The target is an NTP pyrophosphohydrolase MazG-like domain-containing protein from Thermococci.

Target sequence: MGGYWTPAQMLTALVEEVGELADVILSFEGVKGEKDYNKLKEEVGDVLFALICIANYFQINIEDALRETIAKYSRRDL

Starting minibinder sequence: ESKVKRRIKKMTRAQQERQLASAIGIIKVLKEIRAMALADPNFEPPGGMLTREEFIALLTLLIDALEEIKQDAEEVLAQ

Co-folded model of the target and the binder:
């Protein structure tokens, strides 16, 4: 059920979680439902978890990738 | 029980350990960035779209969410 997801299934899960995050953000803007900060944190966590799963599938070291991206932005500003 | 914890339980132990390590690594980087923003009142967040205070709040939200993933992974691995 969960242990051997394909990259396409992982991408689909990420897209679903981004959609759920959008719903929560719209509720904070008064478009949908009531504001719920704990729900916002939950959906942010779900998006992060989906990204971590993808990175791990491709054996990407997320810490290294994030540090390299941050260094790139710092160099650009120099 | 969270959706994240249920998915971690279905992983192999090696996958569970990688989930924990990934969460720890991201938290470490985000905490370092937040410390820099906290230490410098004139800190300018990348992209120019957020104030310093908004950026610190965003980092805190991300760290808090990742700490829950870390805790879920630790609880599963302890079983």
């Amino acid at each position: 059920m969960g242990g051997y997801w394909t990259p396409a299934q992982m991408l689909t899960a990420l897209v679903e979680e981004v959609g759920e995050l959008a719903d929560v953000i719209l509720s904070f803007e008064g478009v949908k439902g009531e504001k719920d900060y704990n729900k916002l944190k939950e959906e942010v966590g779900d998006v992060l978890f989906a990204l971590i799963c993808i990175a791990n599938y491709f054996q990407i070291n997320i810490e290294d990738a994030l540090r390299e991206t941050i260094a790139k932005y710092s160099r650009r500003d120099l | 029980e969270s959706k994240v914890k249920r998915r971690i339980k279905k992983m192999t132990r090696a996958q569970q350990e990688r989930q924990l390590a990934s969460a720890i690594g991201i938290i470490k980087v985000l905490k370092e960035i937040r410390a820099m923003a906290l230490a410098d009142p004139n800190f300018e967040p990348p992209g120019g779209m957020l104030t310093r205070e908004e950026f610190i709040a965003l980092l805190t939200l991300l760290i808090d969410a990742l700490e829950e993933i870390k805790q879920d992974a630790e609880e599963v691995l302890a079983q």

All structures and outcomes here are computed predictions, and none is measured in an experiment.

## Trial 1: K10R

K10R is predicted to leave binding about as it is. Lys10, in the binder's first helix, only grazes target Gly2 and Gly3, and arginine keeps the same charge while grazing Gly3. The starting design remains the running best.

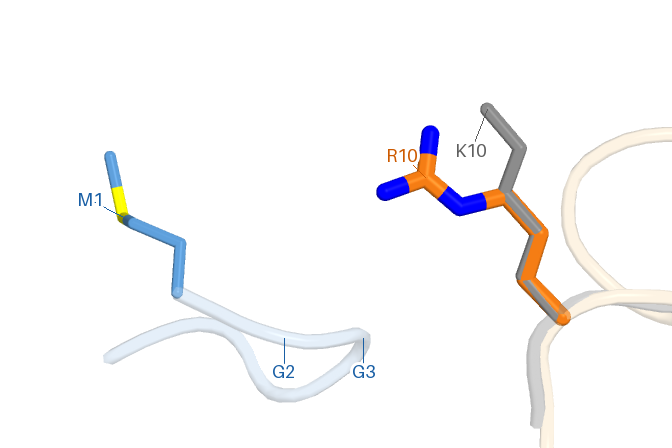
K10R beside target Met1, Gly2 and Gly3, with the old side chain in gray, the new one in orange and target residues in blue. These views use one predicted model apiece and draw its polar contacts as dashes; the discussion ignores those that don't recur across predictions.

## Trial 2: R18A+I26L+K28R

The prediction for R18A+I26L+K28R is greatly improved binding, and this variant becomes the running best. All three mutations lie in the binder's second helix. Leu26 keeps the hydrophobic contacts of isoleucine with target Ile52 and Ile62 and also reaches Leu66. Binder Lys28 sits near the like-charged target Arg67, whereas Arg28 rests against target Glu63 and forms a salt bridge with it. Position 18 only brushes target Asn56 before and after. Fuller packing and better charge pairing are both plausible causes, but the trial does not separate them.

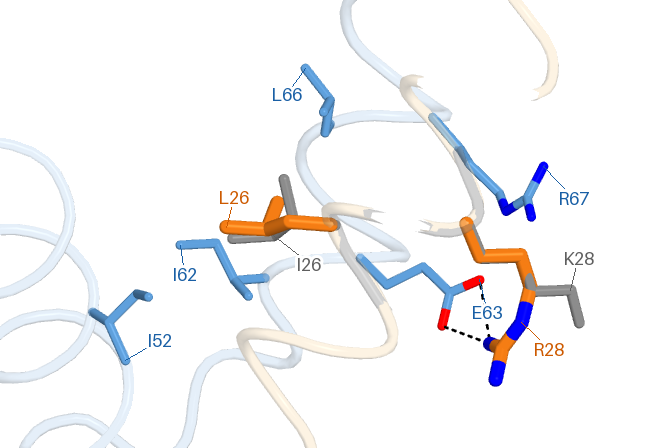
I26L and K28R with target Ile52, Ile62, Glu63, Leu66 and Arg67.

## Trial 3: A65G

Swap in A65G and the binder is predicted to end up far weaker than the running best. Ala65, in the binder's third helix, sets its methyl group against target Val44. Glycine loses this contact and only skims target Lys41 and Gly45. It probably leaves a gap in the interface and may also make the helix less stable.

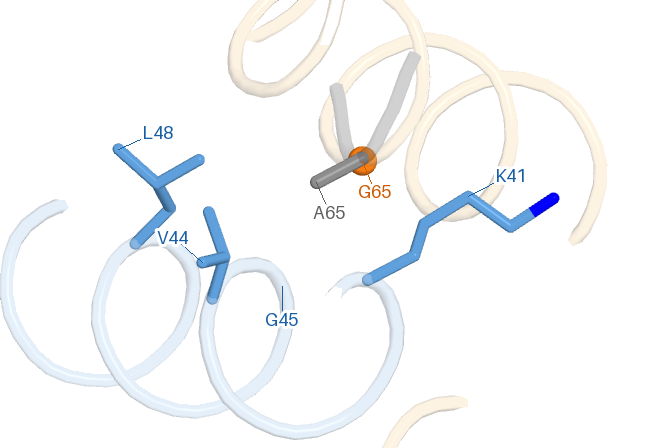
A65G with target Lys41, Val44, Gly45 and Leu48.

## Trial 4: E32D

E32D does little to predicted binding and is not kept. Both glutamate and the shorter aspartate form a salt bridge from the second helix to target Arg67. A few packing contacts disappear elsewhere, at no evident cost.

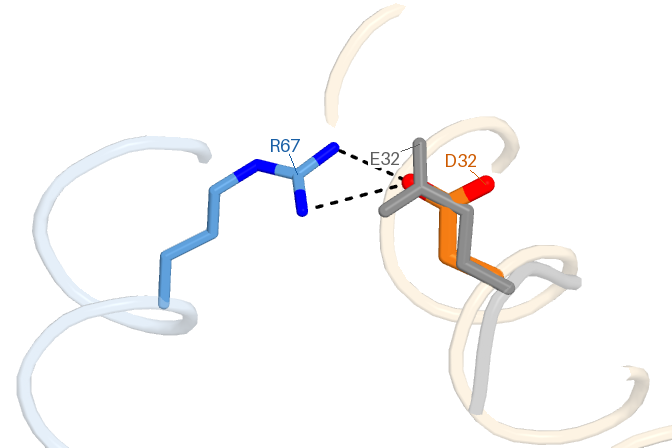
E32D with target Arg67.

## Trial 5: I8L+A18N+A65W

The computed result for I8L+A18N+A65W is severely impaired binding. In the running best, binder Ile8 lies against target Phe49, Ala18 grazes target Asn56, and Ala65 meets target Val44. The variant cannot be placed reliably on the target, so its new contacts are unknown. Tryptophan may be too large for the space that alanine fills, although the loss cannot be assigned to one mutation.

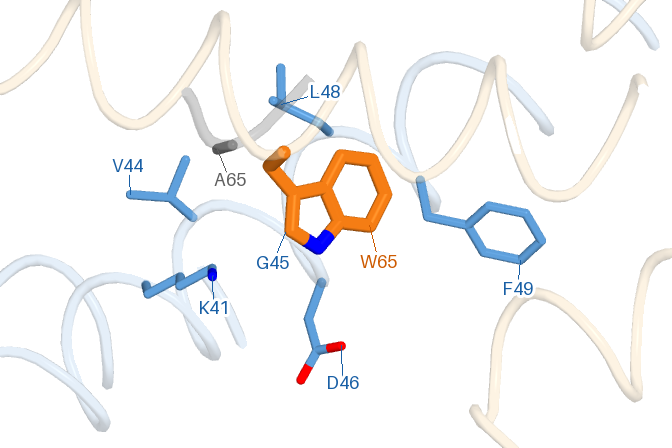
A65W with target Lys41, Val44, Gly45, Asp46, Leu48 and Phe49.

## Trial 6: L61F

With L61F, the binder ends up weaker in the prediction. Leu61, in the binder's third helix, nestles among target Tyr37, Leu40, Lys41 and Val44. Phenylalanine keeps these contacts except for Tyr37, and along the same helix binder Ala65 and Ile69 lose their packing with target Val44 and Leu48, respectively. Both side chains are hydrophobic, which suggests that the site also selects for shape.

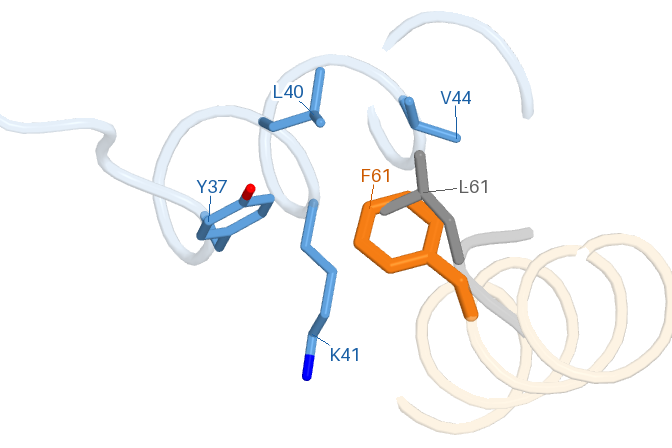
L61F with target Tyr37, Leu40, Lys41 and Val44.

## Trial 7: L26F+I33V+L61P

The expected effect of L26F+I33V+L61P is to weaken binding sharply. Binder Phe26 retains the contacts of leucine and adds target Leu48, while the shorter Val33 nearly loses touch with target Ile70. Pro61 holds none of the contacts made by Leu61. Proline also lacks the backbone hydrogen-bond donor that a helix uses, making it a likely contributor, though it is not tested alone.

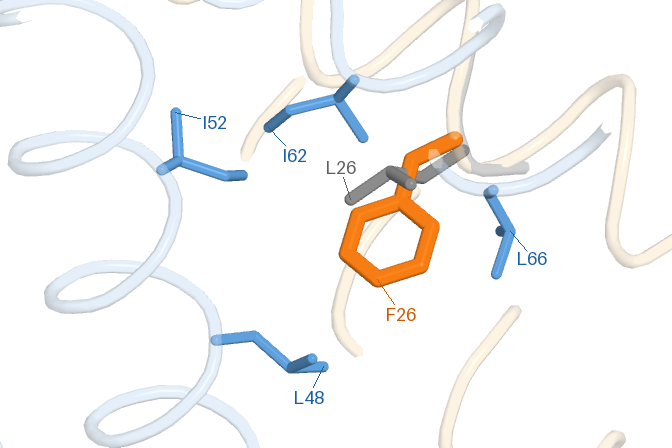
L26F with target Leu48, Ile52, Ile62 and Leu66.

## Trial 8: G25I+L61V+D64N

Modelling G25I+L61V+D64N gives much poorer binding. Binder Ile25 gains packing against target Glu63, which glycine only grazes. However, Val61 makes no stable contact where Leu61 fills a hydrophobic site, and Asn64 loses both the hydrogen bond of Asp64 to target Tyr37 and its packing against target Lys41. These third-helix losses plausibly outweigh the contacts gained elsewhere, but each mutation's share is unresolved.

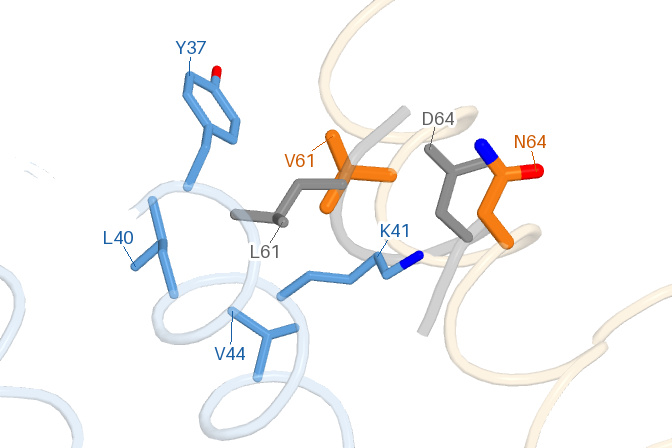
L61V and D64N with target Tyr37, Leu40, Lys41 and Val44.

## Trial 9: E68H

Swapping in E68H yields a weaker predicted binder. Glu68, in the binder's third helix, both lies against target Lys41 and forms a salt bridge with it. Histidine, which is mostly uncharged at neutral pH, keeps only the packing. The missing charge pair is the likely cause.

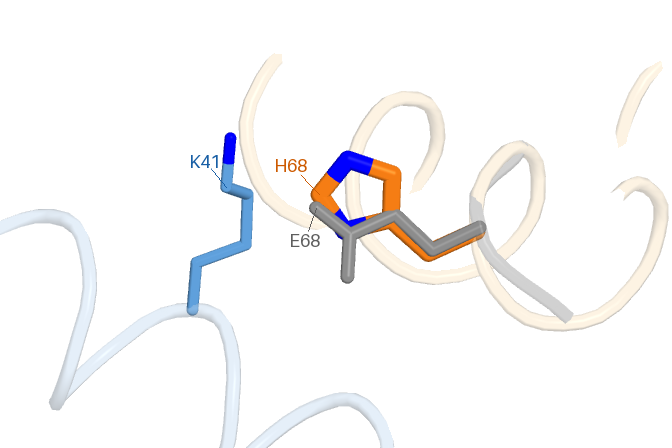
E68H with target Lys41.

## Trial 10: E32K

E32K leaves predicted binding essentially unchanged and is not kept. Reversing the charge removes the salt bridge to target Arg67, and the lysine lies against target Leu78 instead. Either that bridge contributes little or the new contact makes up for it.

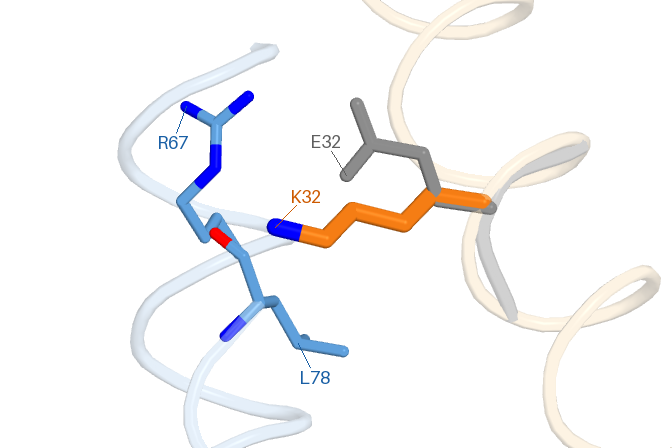
E32K with target Arg67 and Leu78.

## Trial 11: E68D

The prediction for E68D is improved binding, and the mutation joins the running best. Aspartate keeps the salt bridge to target Lys41 while giving up the packing that glutamate makes there. Together with E68H, this suggests that negative charge matters more than packing at position 68, though the contacts do not explain why the shorter acid does better. Binder Ile69 loses contact with target Leu48, as it does with E68H and E32K, so that loss does not track the outcome.

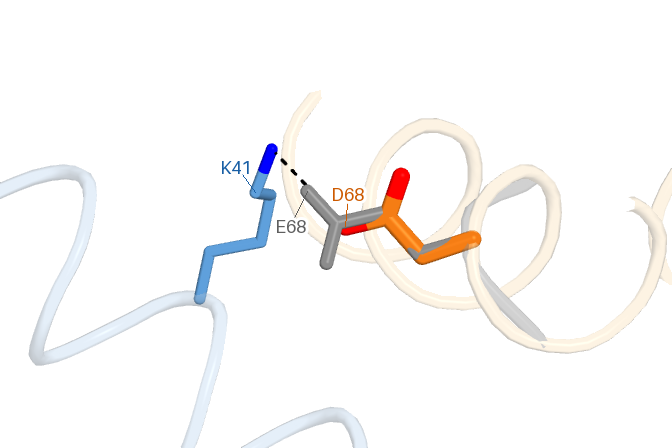
E68D with target Lys41.

## Trial 12: L61D

Introduce L61D and the design is expected to bind far more weakly. Where leucine fits against target Tyr37, Leu40, Lys41 and Val44, aspartate only brushes Tyr37. Binder Asp64 and Ala65 also lose their contacts with this patch. A short, charged side chain is costly to bury on a largely nonpolar surface, and the wider losses suggest that Leu61 anchors this stretch of the helix.

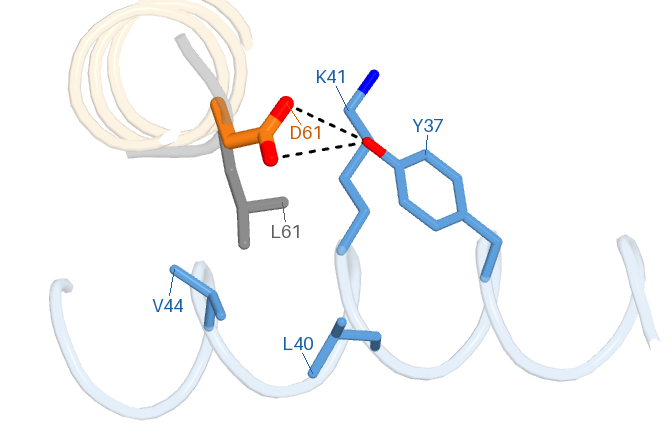
L61D with target Tyr37, Leu40, Lys41 and Val44.

## Trial 13: R7W

R7W has little effect on computed binding and is not carried forward. Both arginine and tryptophan reach from the first helix to lie against target Trp5 and Phe49. This aromatic surface appears to accept either large side chain, with no need for a positive charge.

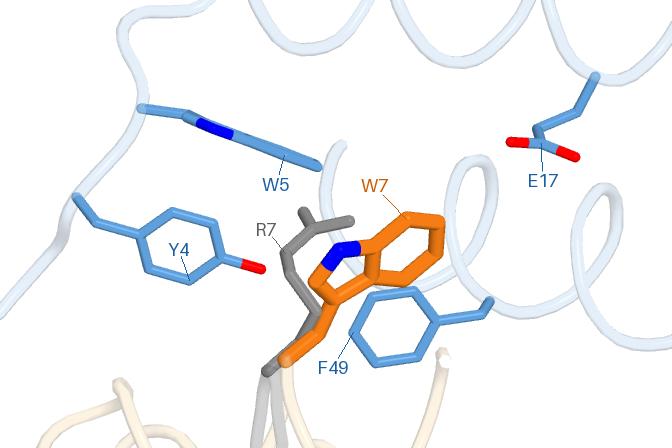
R7W with target Tyr4, Trp5, Glu17 and Phe49.

## Trial 14: I33E

The modelled result for I33E is stronger binding, and the variant becomes the running best. Ile33, in the binder's second helix, rests on target Ile70, whereas glutamate only skims Ile70 and Ser74. The new contacts arise in a binder loop, where Pro46 settles against target Tyr73 and Gly47 forms a backbone-to-backbone hydrogen bond with it. The benefit may therefore be indirect, although the contacts do not show how glutamate brings it about.

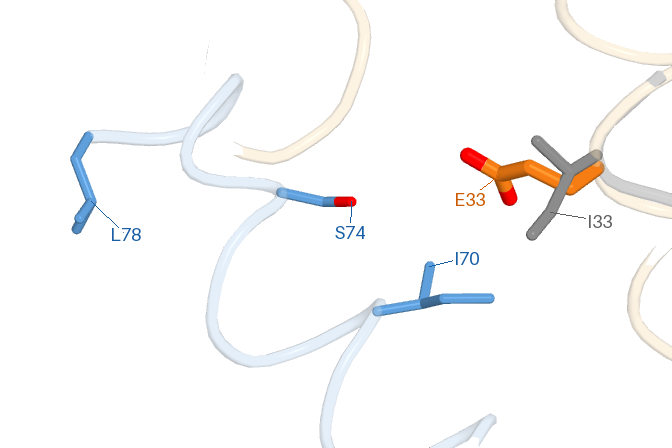
I33E with target Ile70, Ser74 and Leu78.

## Trial 15: I8L

With I8L, the design is predicted to bind much like the running best, which stays in place. Either isomer supplies a hydrophobic contact from the first helix to target Phe49, and new contacts from binder Ala18 and Gln19 around target Asn56 bring no clear gain. This tolerance suggests that the loss in trial 5 owes more to A18N or A65W.

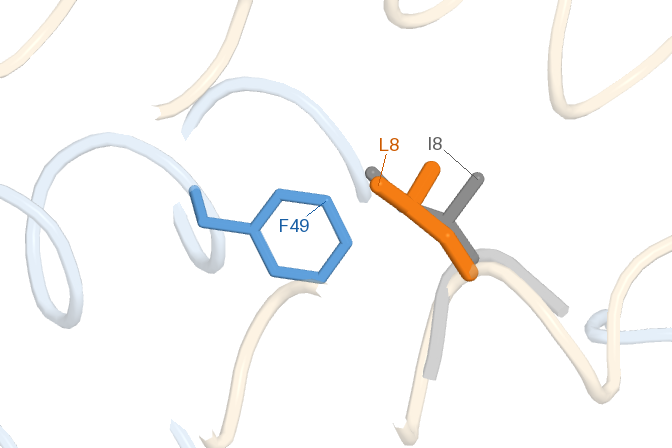
I8L with target Phe49.

## Trial 16: F55Y

F55Y is expected to leave binding roughly where it is and is not kept. Neither aromatic side chain at this third-helix position makes lasting contact with the target, so the added hydroxyl has no evident partner there.

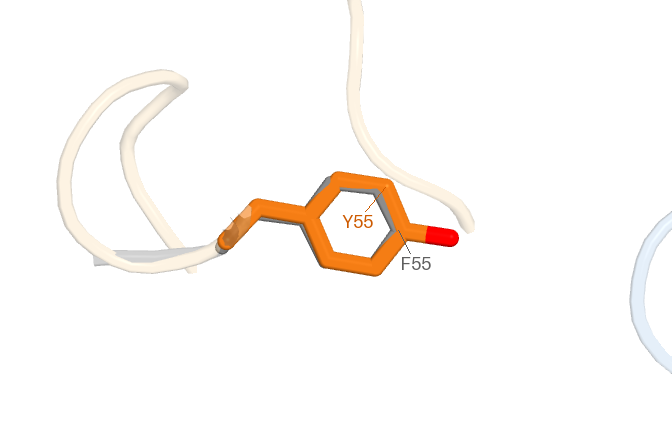
F55Y, with no target residue near enough to be drawn.

## Trial 17: R28K

The prediction for R28K is essentially unaltered binding, and the binder retains Arg28. Lysine loses the salt bridge to target Glu63, and both residues sit close to the positive charge of target Arg67. The small effect of this reversal points toward I26L or R18A as the source of the gain in trial 2, though the background has since changed.

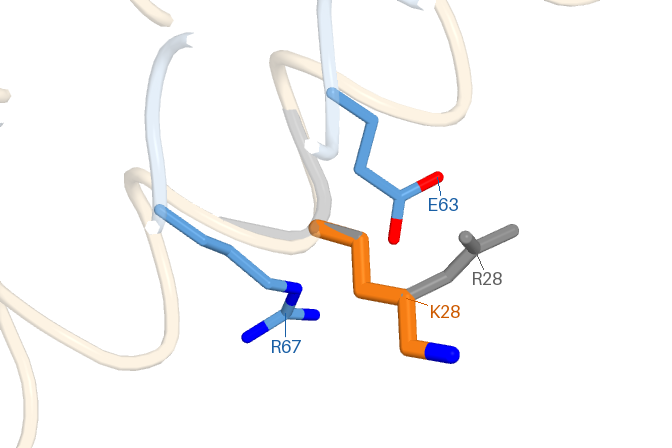
R28K with target Glu63 and Arg67.

## Trial 18: Q19S

Swap in Q19S and predicted binding ends up about level with the running best, so the mutation is not kept. Gln19, in the binder's second helix, leans on target Phe49, while the smaller serine only grazes Phe49, Ile52 and Asn56. Several other binder residues cover that phenylalanine, which may make this contact dispensable.

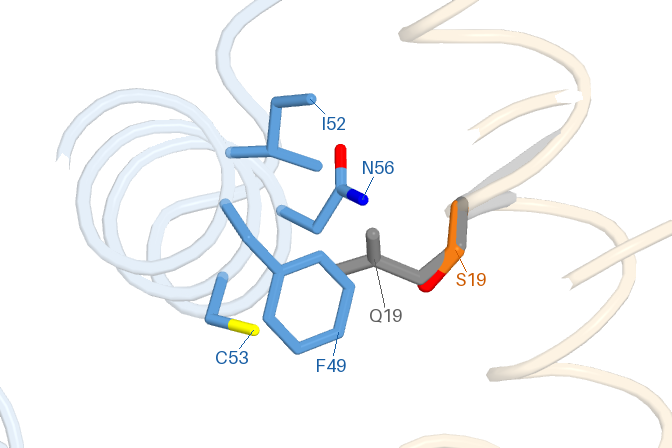
Q19S with target Phe49, Ile52, Cys53 and Asn56.

## Trial 19: T60M

T60M makes little difference to predicted binding and is not kept. Threonine and methionine at this third-helix position both make only glancing contact with target Tyr37, so the longer side chain appears to add no useful packing.

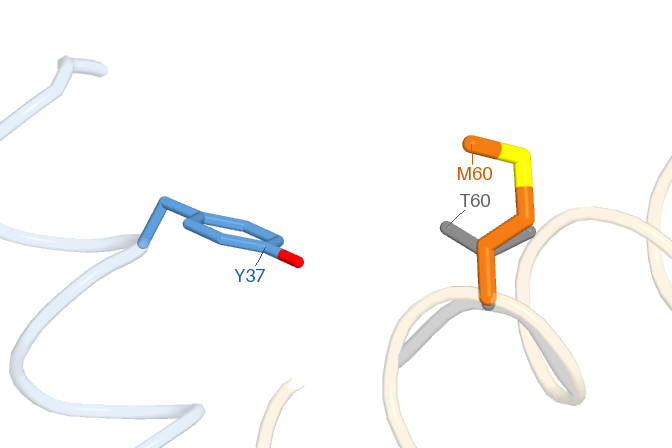
T60M with target Tyr37.

## Final design

The best design overall carries R18A+I26L+K28R+I33E+E68D. It is predicted to bind far better than the starting design, and its interface is modelled with confidence.

Final sequence: ESKVKRRIKKMTRAQQEAQLASAIGLIRVLKEERAMALADPNFEPPGGMLTREEFIALLTLLIDALEDIKQDAEEVLAQ

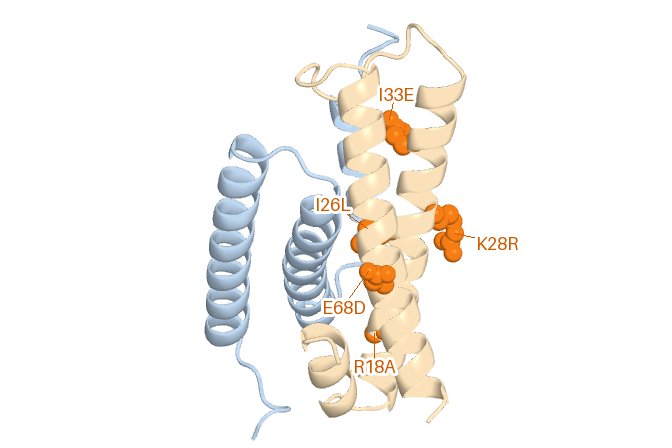
The final complex, with the target in pale blue, the binder in pale orange and the side chains that differ from the start as orange spheres.

## What the predictions favor

The clearest preferences lie in the binder's third helix. The predictions favor leucine at position 61 against target Tyr37, Leu40, Lys41 and Val44, and alanine at 65 against target Val44. At 68 they favor an acid, preferably aspartate, paired with target Lys41. Binder Asp64 adds a hydrogen bond to target Tyr37, though its contribution is not isolated.

In the second helix, the favored design places Leu26 against target Ile52, Ile62 and Leu66 and has alanine at 18, two changes whose effects are not separated. Glutamate is preferred to isoleucine at 33, possibly because it lets the binder's loop meet target Tyr73. The first helix covers target Phe49 with large or hydrophobic side chains, while its Lys3, which is never varied, pairs with target Glu17, Glu20 and Asp46.

Binder positions 7, 8, 10, 19, 28, 32, 55 and 60 tolerate the single mutations tried. The predictions argue against phenylalanine or aspartate at 61, glycine at 65 and loss of the negative charge at 68. Proline or valine at 61 and tryptophan at 65 also look best avoided, although that evidence comes only from combined mutations.